Binder variants against a Deinococcus family 43 glycoside hydrolase

The target is a glycoside hydrolase of family 43 from Deinococcus.

Target sequence: MKTFTLDQGAPLPLNLSAEDLPDPTVLVEPGAYYVYATNNARANVPVIASSDLHTFTFVGDALPTLPAWASAGFTWAPEVIRIGEEYVLYFTARLADSPWQVIGTATASHPEGPFEAQDAPLICMLDLGGAIDPDVLTTDTGERYLYWKNDGNAAHLPTRLWGALLTPDGLGLASEPVELLSASEPWERELVEAPQVIEDNGTFHLLYSCADFGNETYAVGHAHGEGPLGPFVKTIDAPLLASSDVMAGPGHSHAFRDARGQWRLAYHAWSVGAVGYPLGRRTLQFSSLHLTGRMAQVI

Starting binder sequence: MTEKQKEVVEVFKQRLEEFAETPEEALGQLKWMHTKLDEISSRHFPPEERGEAHKVLKKEFYKAALEFISR

This is the structural model for those sequences.
């Protein structure tokens, strides 16, 4: 099992550890952080763990057995939450005998898994090109909402971000989907994806990714609202997080509170000069996230 | 292979050298890069060449992984 250390203390440091960890999400547990990612060379849902966000250990595959409805090789953008004494994994996967990505669910008794997937997808949206990038908000009052992107670009259709109330067990939708956001700014390049809504002091912040994950245009945007389903208003006409002289195409971010209660942002980025496969790697990065009223800033 | 196809295959071989210490790890890299062939073809080749590049790279990545494993 390989262990690696993230560089800390430098502004927006590029993590040069060897493993691809695209589309990261963080589950915070007492004394531990678990990071889940899109499939890589080792796992359908690779998992790494840390006690300090500095030294990480590769744990394994959270979803070692795909459900019969899913084709191998296209397991994307996991989200894991704890409900009671169980864990629910939300994941994107390729619907068998089709080119479409859909969202499924799985459960486990431990954050590392193994998760056991349900026999059918949760969200398909095939008339809108499929559905990807699940993320969950548990509100301050305990209600849970699922957010996702219809995969319209796969079908030459517009992309939209969606949200809906989850059932108490997290395995179904308890409300009709609501459209939350679409691309409107030139830097978004007509594509939005990877939604996350977080709640801070009564404000709901929608973080989203945009443009092309495979090049330097990938970026993170920000919108705010007064409820978990919006309406959301874009905060500035520039990205919250974008390429710099130290990283290319940062995105697919996941905000979380660390053990000290501070907002952090996990995301992936390419190295400058090494963008795209097979040359490049999408490596795990962490920054601080500062929320002030309706505004956000990555530090 | 065209020169560009050879360049892409050499980069994949370098990826194997950097990340694979066992046959299982090399096959993992192969399997994963096979799922990326549409993206690789689109990024590195003009539209009229993408179909052929996809076919050639699929075969050549496989050959490279098997050669790496047999060393």
């Amino acid at each position: 099992m390989k262990t690696f250390t993230l560089d800390q203390g430098a502004p927006l440091p590029l993590n040069l550890s060897a493993e691809d960890l695209p589309d990261p999400t963080v589950l915070v547990e007492p004394g531990a952080y678990y990071v889940y990612a899109t499939n890589n060379a080792r796992a359908n849902v690779p998992v790494i763990a840390s006690s300090d966000l500095h030294t990480f250990t590769f744990v394994g595959d959270a979803l070692p057995t795909l459900p019969a409805w899913a084709s191998a090789g296209f397991t994307w953008a996991p989200e894991v939450i704890r409900i009671g004494e169980e864990y629910v994994l939300y994941f994107t996967a390729r619907l068998a005998d089709s080119p479409w990505q859909v969202i499924g669910t799985a459960t486990a008794s431990h954050p590392e898994g193994p998760f056991e997937a349900q026999d059918a997808p949760l969200i398909c949206m095939l008339d809108l090109g499929g559905a990807i990038d699940p993320d969950v908000l548990t509100t301050d009052t305990g209600e849970r909402y699922l957010y996702w992107k219809n995969d319209g670009n796969a079908a030459h259709l517009p992309t939209r971000l969606w949200g809906a109330l989850l059932t108490p067990d997290g395995l179904g939708l308890a409300s009709e989907p609501v459209e939350l956001l679409s691309a409107s700014e030139p830097w978004e390049r007509e594509l939005v994806e990877a939604p996350q809504v977080i709640e801070d002091n009564g404000t709901f912040h929608l973080l989203y990714s945009c443009a092309d994950f495979g090049n330097e245009t990938y970026a993170v945007g920000h919108a705010h609202g007064e409820g978990p389903l919006g309406p959301f208003v874009k905060t500035i006409d520039a990205p919250l997080l974008a390429s710099s002289d130290v990283m290319a195409g940062p995105g697919h971010s996941h905000a979380f509170r660390d053990a000290r209660g501070q907002w952090r942002l996990a995301y992936h980025a390419w190295s400058v000069g090494a963008v795209g496969y097979p040359l490049g790697r999408r490596t795990l990065q962490f920054s601080s996230l500062h929320l002030t009223g309706r505004m956000a800033q990555v530090i | 292979m065209t020169e560009k196809q050879k360049e892409v295959v050499e980069v994949f071989k370098q990826r194997l050298e950097e990340f694979a210490e066992t046959p299982e790890e090399a096959l993992g890299q192969l399997k994963w890069m096979h799922t990326k062939l549409d993206e690789i073809s689109s990024r590195h080749f003009p539209p009229e060449e993408r179909g052929e590049a996809h076919k050639v790279l699929k075969k050549e990545f496989y050959k490279a992984a098997l050669e790496f494993i047999s060393r």

All structures here are computed predictions, and each outcome is calculated from the modelled interface rather than measured.

1. The starting binder is the first reference. E39V changes its Glu39, which lies in helix 2 against the target's Phe213. Predicted binding is unchanged, and the reference stands. Valine still touches Phe213, which suggests that this contact depends on the side chain's carbon atoms more than on its charge.

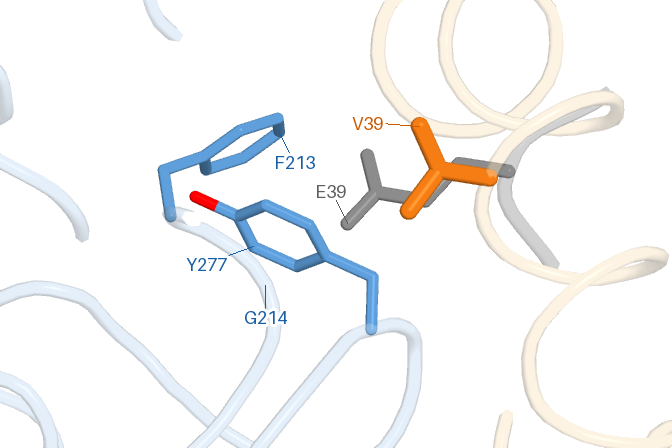
E39V beside target Phe213, Gly214 and Tyr277, with the old side chain in gray, the new one in orange and target residues in blue. Throughout, dashed lines are the polar contacts of just the one model drawn; the text counts only contacts that most of the models share.

2. V11A shortens a helix 1 side chain that rests on the target's Pro278 and Leu279. The variant is predicted to bind better and becomes the reference. Alanine keeps both contacts, while binder Phe12 now reaches target Pro278 and binder Phe19 reaches target Glu19. A smaller side chain probably lets the helix settle closer to the target's loop.

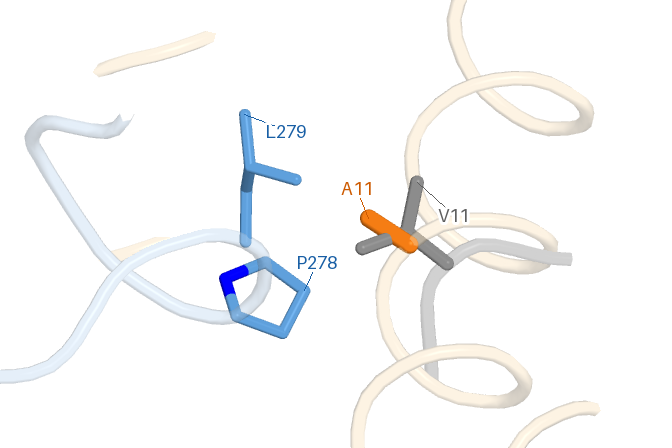
V11A with target Pro278 and Leu279.

3. E25F replaces binder Glu25 in helix 2, which forms a salt bridge with target Arg42. The substitution is expected to hurt and is not kept. Phenylalanine lies against Arg42 but cannot pair with its charge, the likely cause of the decline. Binder Phe19 also loses touch with target Arg281, and new contacts from binder Gln14 and Phe61 apparently do not compensate.

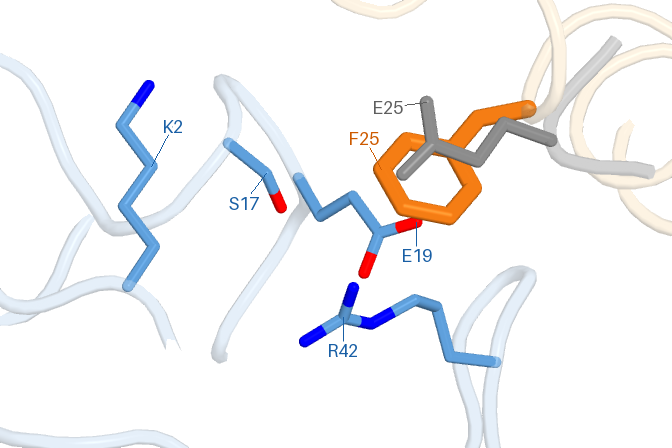
E25F with target Lys2, Ser17, Glu19 and Arg42.

4. R43H alters binder Arg43 in helix 2, which makes a salt bridge to target Asp212 and touches target Gly214. Predicted binding stays about level, so arginine remains. Histidine instead contacts the target's Val275 and Gly276, with a hydrogen bond to the Val275 backbone, and binder Glu39 gains a contact with target Tyr277. The new interactions seem to offset the lost ones.

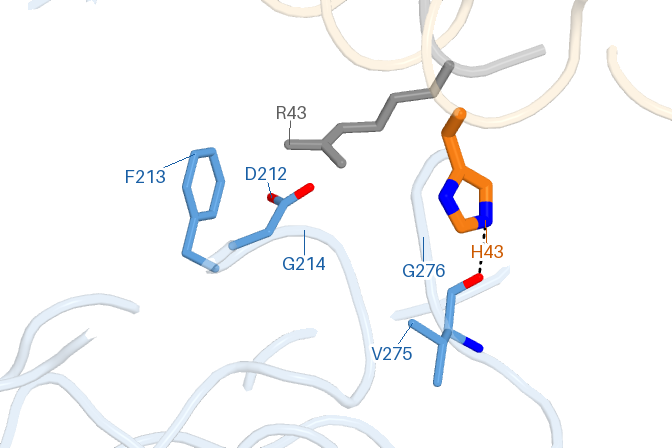
R43H among target Asp212, Phe213, Gly214, Val275 and Gly276.

5. M33I puts a branched side chain in place of binder Met33, which touches target Tyr277 and Pro278 from helix 2. This is expected neither to help nor to hurt, and the reference keeps methionine. Isoleucine reaches only Pro278, and neighboring binder Trp32 loses its contact with target Asp20 and its hydrogen bond to the backbone of target Asn39. These interactions appear dispensable here.

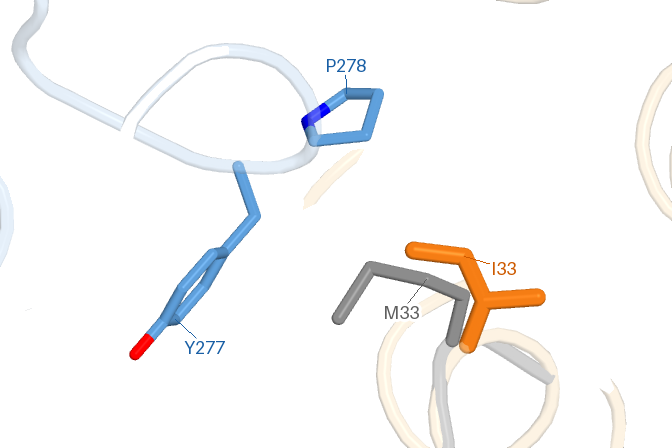
M33I next to target Tyr277 and Pro278.

6. E25R reverses the charge of binder Glu25, the salt bridge partner of target Arg42. The variant is predicted to bind more weakly and is set aside. The binder sits differently on the target, with its new arginine touching target Ala43 and Asn44 and hydrogen bonding to Asn44 and the backbone of target Ala41. Repulsion from Arg42 may drive the shift, though loss of the salt bridge is the simplest explanation covering both this variant and E25F.

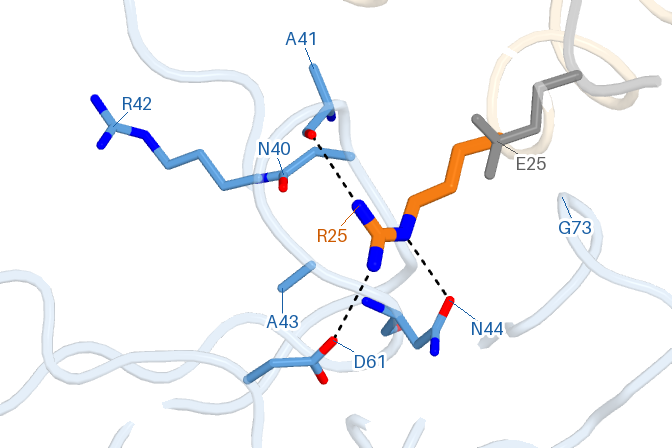
E25R, with the old binder overlaid on the new pose, near target residues including Ala41, Arg42, Ala43 and Asn44.

7. F19Y adds a hydroxyl to binder Phe19, a helix 1 residue in contact with target Glu19 and Arg281. Predicted binding is essentially the same, and the substitution is not carried forward. Tyrosine keeps only the Arg281 contact. Binder Glu18 loses its salt bridge to that arginine while binder Gln14 gains a contact with target Leu279, so the changes may roughly cancel.

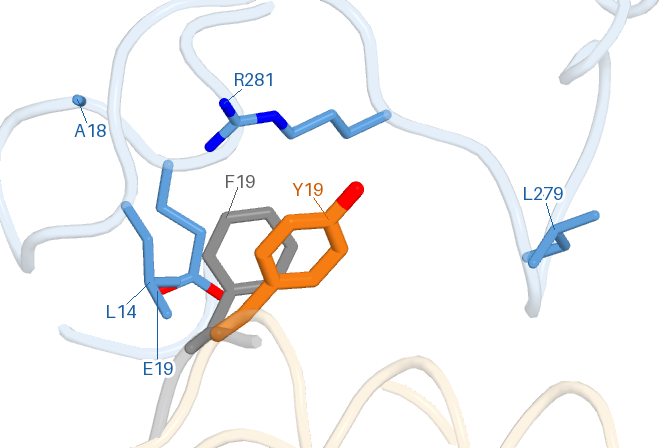
F19Y with target Leu14, Ala18, Glu19, Leu279 and Arg281.

8. Q29R replaces binder Gln29 in helix 2, which hydrogen bonds to target Glu19 and touches target Ala41. It is predicted to impair binding, so glutamine stays. Arginine holds on to Ala41 and forms a salt bridge with Glu19. However, binder Arg15 loses its salt bridge to target Asp20 and trades a backbone hydrogen bond at target Pro278 for one at Leu279, and binder Phe19 parts from Glu19. The new charge pair probably gives less than the disturbance to its neighbors costs.

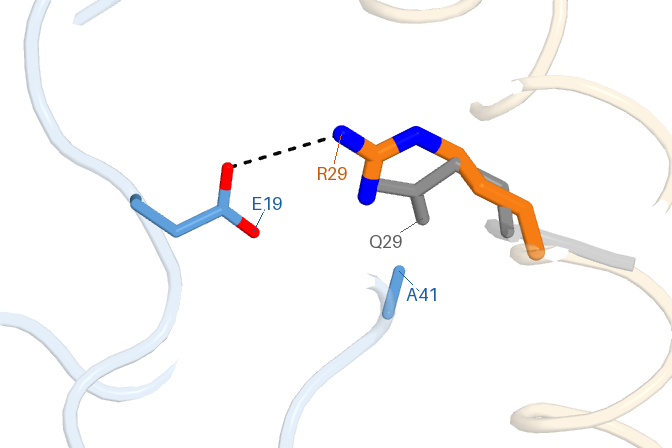
Q29R beside target Glu19 and Ala41.

9. F61Q changes binder Phe61 in helix 3, which only grazes target Pro278. The variant is predicted to bind about as well as the reference, which is retained. Glutamine makes no lasting contact with the target. Binder Phe12 and Met33 lose some packing, binder Arg15 loses its hydrogen bond to Pro278, and the backbone of binder Phe19 gains one to target Arg42. Position 61 seems peripheral to the interface.

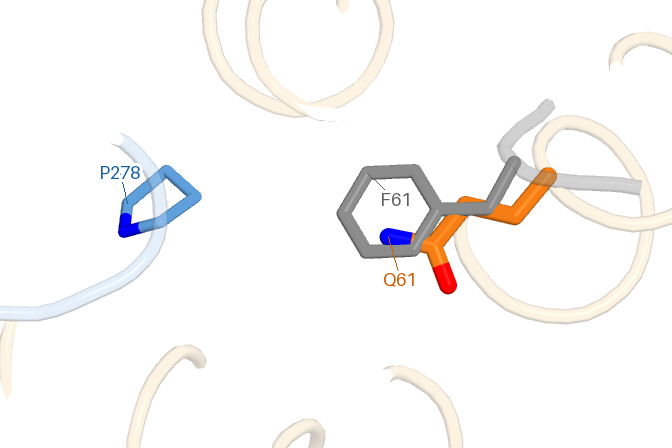
F61Q near target Pro278.

10. W32F reduces the ring system of binder Trp32 in helix 2, which sits against the target's Asp20, Asn40, Ala41 and Tyr277 and hydrogen bonds to its Asn39 backbone. This variant is predicted to bind more tightly and becomes the reference, now carrying V11A+W32F. Phenylalanine keeps the same packing partners without the hydrogen bond, and binder Phe19 loses its contact with target Glu19. The contacts alone do not explain the gain; the smaller ring may simply fit more easily.

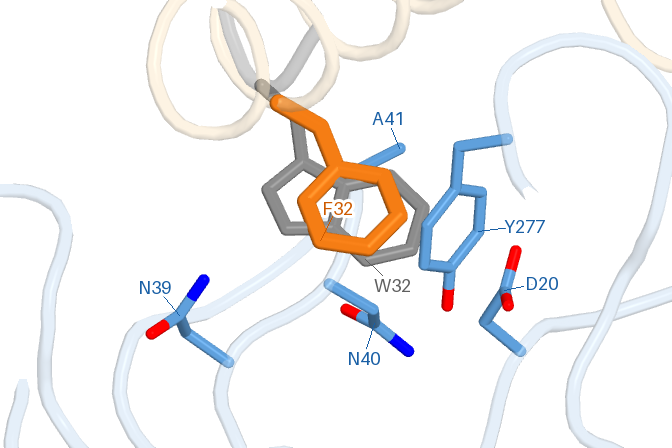
W32F among target Asp20, Asn39, Asn40, Ala41 and Tyr277.

11. G51A adds a methyl group to binder Gly51, a helix 3 residue with no consistent target contact. Predicted binding is unchanged, and glycine is kept. Alanine does not engage the target either. It generally favors helices more than glycine does, but no such benefit shows at this interface.

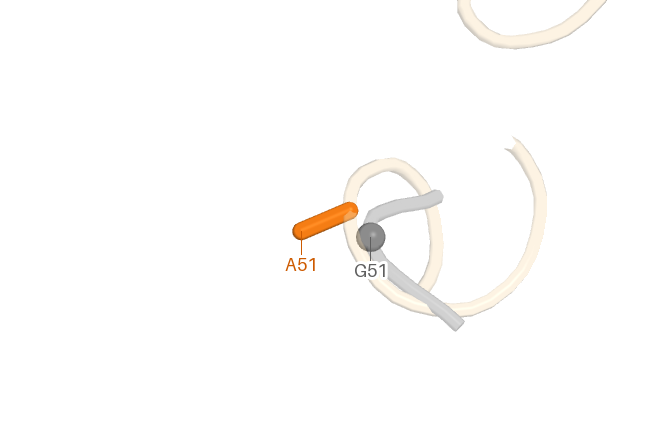
G51A, with no target residue near enough to be drawn.

12. F32N puts a small polar amide in place of binder Phe32, which contacts target Asp20, Asn40, Ala41 and Tyr277. Predicted binding is reduced, and the reference keeps phenylalanine. Asparagine reaches only Asn40 and Ala41. The loss of nonpolar surface probably outweighs any relief from binder Lys36 no longer lying near the like-charged target Arg282.

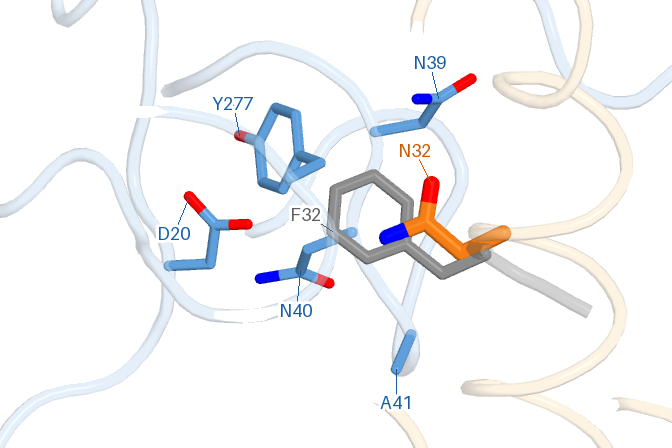
F32N with target Asp20, Asn39, Asn40, Ala41 and Tyr277.

13. F32L exchanges the same binder ring, with its contacts to target Asp20, Asn40, Ala41 and Tyr277, for an aliphatic side chain. Little change in binding is predicted, so phenylalanine stays. Leucine touches only Asn40 and Ala41, and binder Phe19 loses contact with target Ala18. Since leucine and asparagine have the same partners but different outcomes, hydrophobic character likely matters more here than aromaticity or reach.

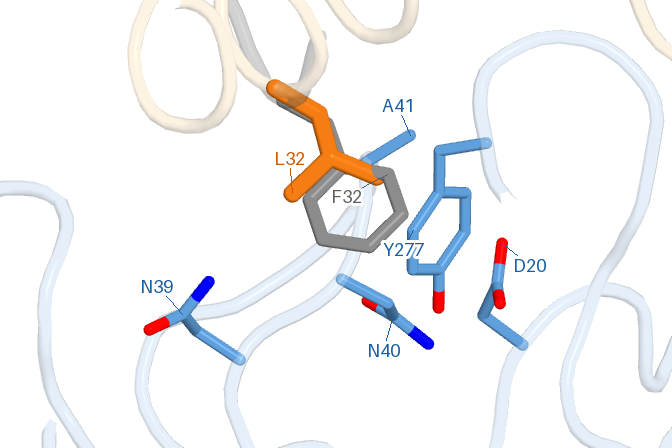
F32L beside target Asp20, Asn39, Asn40, Ala41 and Tyr277.

14. R15D reverses the charge of binder Arg15 in helix 1. On the target, this arginine forms a salt bridge with Asp20, hydrogen bonds to the backbone of Pro278 and Gly280, and lies against Tyr277 and the like-charged Arg281. The variant is predicted to bind far worse and is dropped. Aspartate makes only a salt bridge to Arg281, to which binder Gln29 also gains a hydrogen bond. The large loss probably arises because a short, acidic side chain can neither pair with Asp20 nor donate hydrogen bonds to the loop's carbonyls.

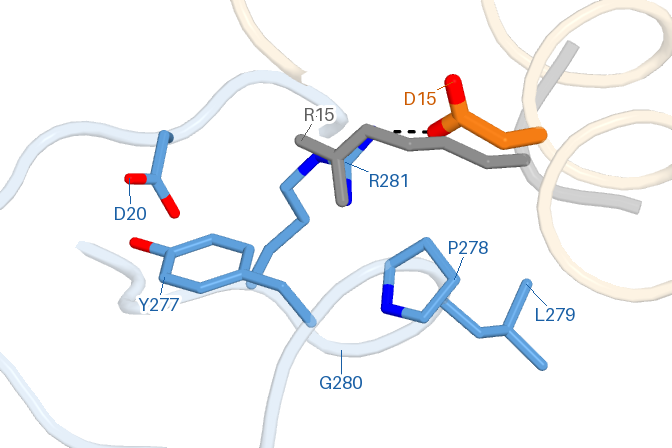
R15D with target Asp20 and the stretch from Tyr277 to Arg281.

15. I40L moves the branch point of binder Ile40, which rests on target Tyr277 and Pro278 from helix 2. Predicted binding holds steady, and isoleucine is retained. Leucine keeps both contacts, although binder Ala11 loses target Leu279 and binder His44 loses its hydrogen bond to the Tyr277 backbone. Either nonpolar isomer appears to cover this patch adequately.

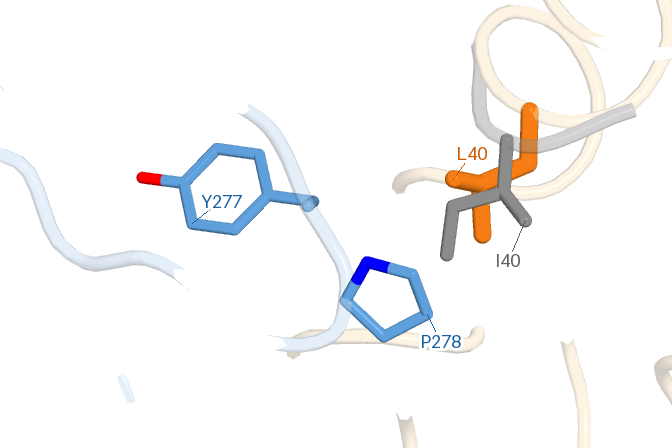
I40L against target Tyr277 and Pro278.

16. F19T places a small polar residue at binder position 19, where phenylalanine now touches target Ala18 and Arg281. The substitution is predicted to improve binding and is carried forward. Threonine touches only Arg281, but binder Arg15 and Phe61 both gain packing against target Pro278. Given that the similarly bulky tyrosine makes no difference, removing the ring may be what lets the binder seat more snugly on the loop.

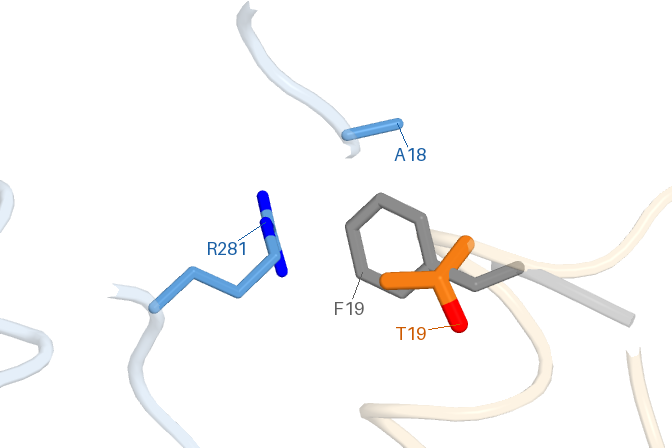
F19T with target Ala18 and Arg281.

The best design overall is V11A+W32F+F19T, which is predicted to bind far better than the starting binder.

Final sequence: MTEKQKEVVEAFKQRLEETAETPEEALGQLKFMHTKLDEISSRHFPPEERGEAHKVLKKEFYKAALEFISR

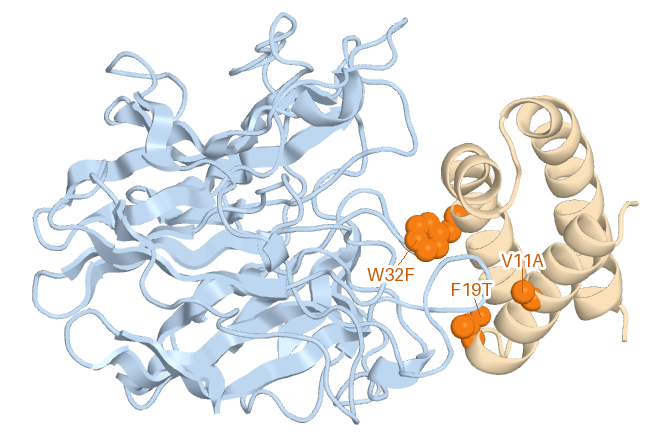
The whole final complex, with the target in pale blue, the binder in pale orange and the side chains that differ from the start as orange spheres.

The predictions favor a binder whose first two helices close around the target loop from Tyr277 to Arg281. The clearest requirement is arginine at binder position 15, linking target Asp20 to that loop's backbone. On the same helix, small side chains are favored: alanine at 11 and threonine at 19. Binder position 32 suits a hydrophobic residue smaller than tryptophan, either phenylalanine or leucine, against target Asn40 and Ala41. Nonpolar residues at binder positions 33 and 40 cover target Tyr277 and Pro278 and accept conservative changes. Glutamate is preferred at binder position 25, although its salt bridge to target Arg42 is not among the final design's contacts, and glutamine is preferred to arginine at 29. Binder positions 39, 43, 51 and 61 tolerate the substitutions tried.

The predictions disfavor aspartate at binder position 15, a small polar residue such as asparagine at 32, and phenylalanine or arginine at 25. They also weigh against gaining a new salt bridge at the expense of the one between binder Arg15 and target Asp20.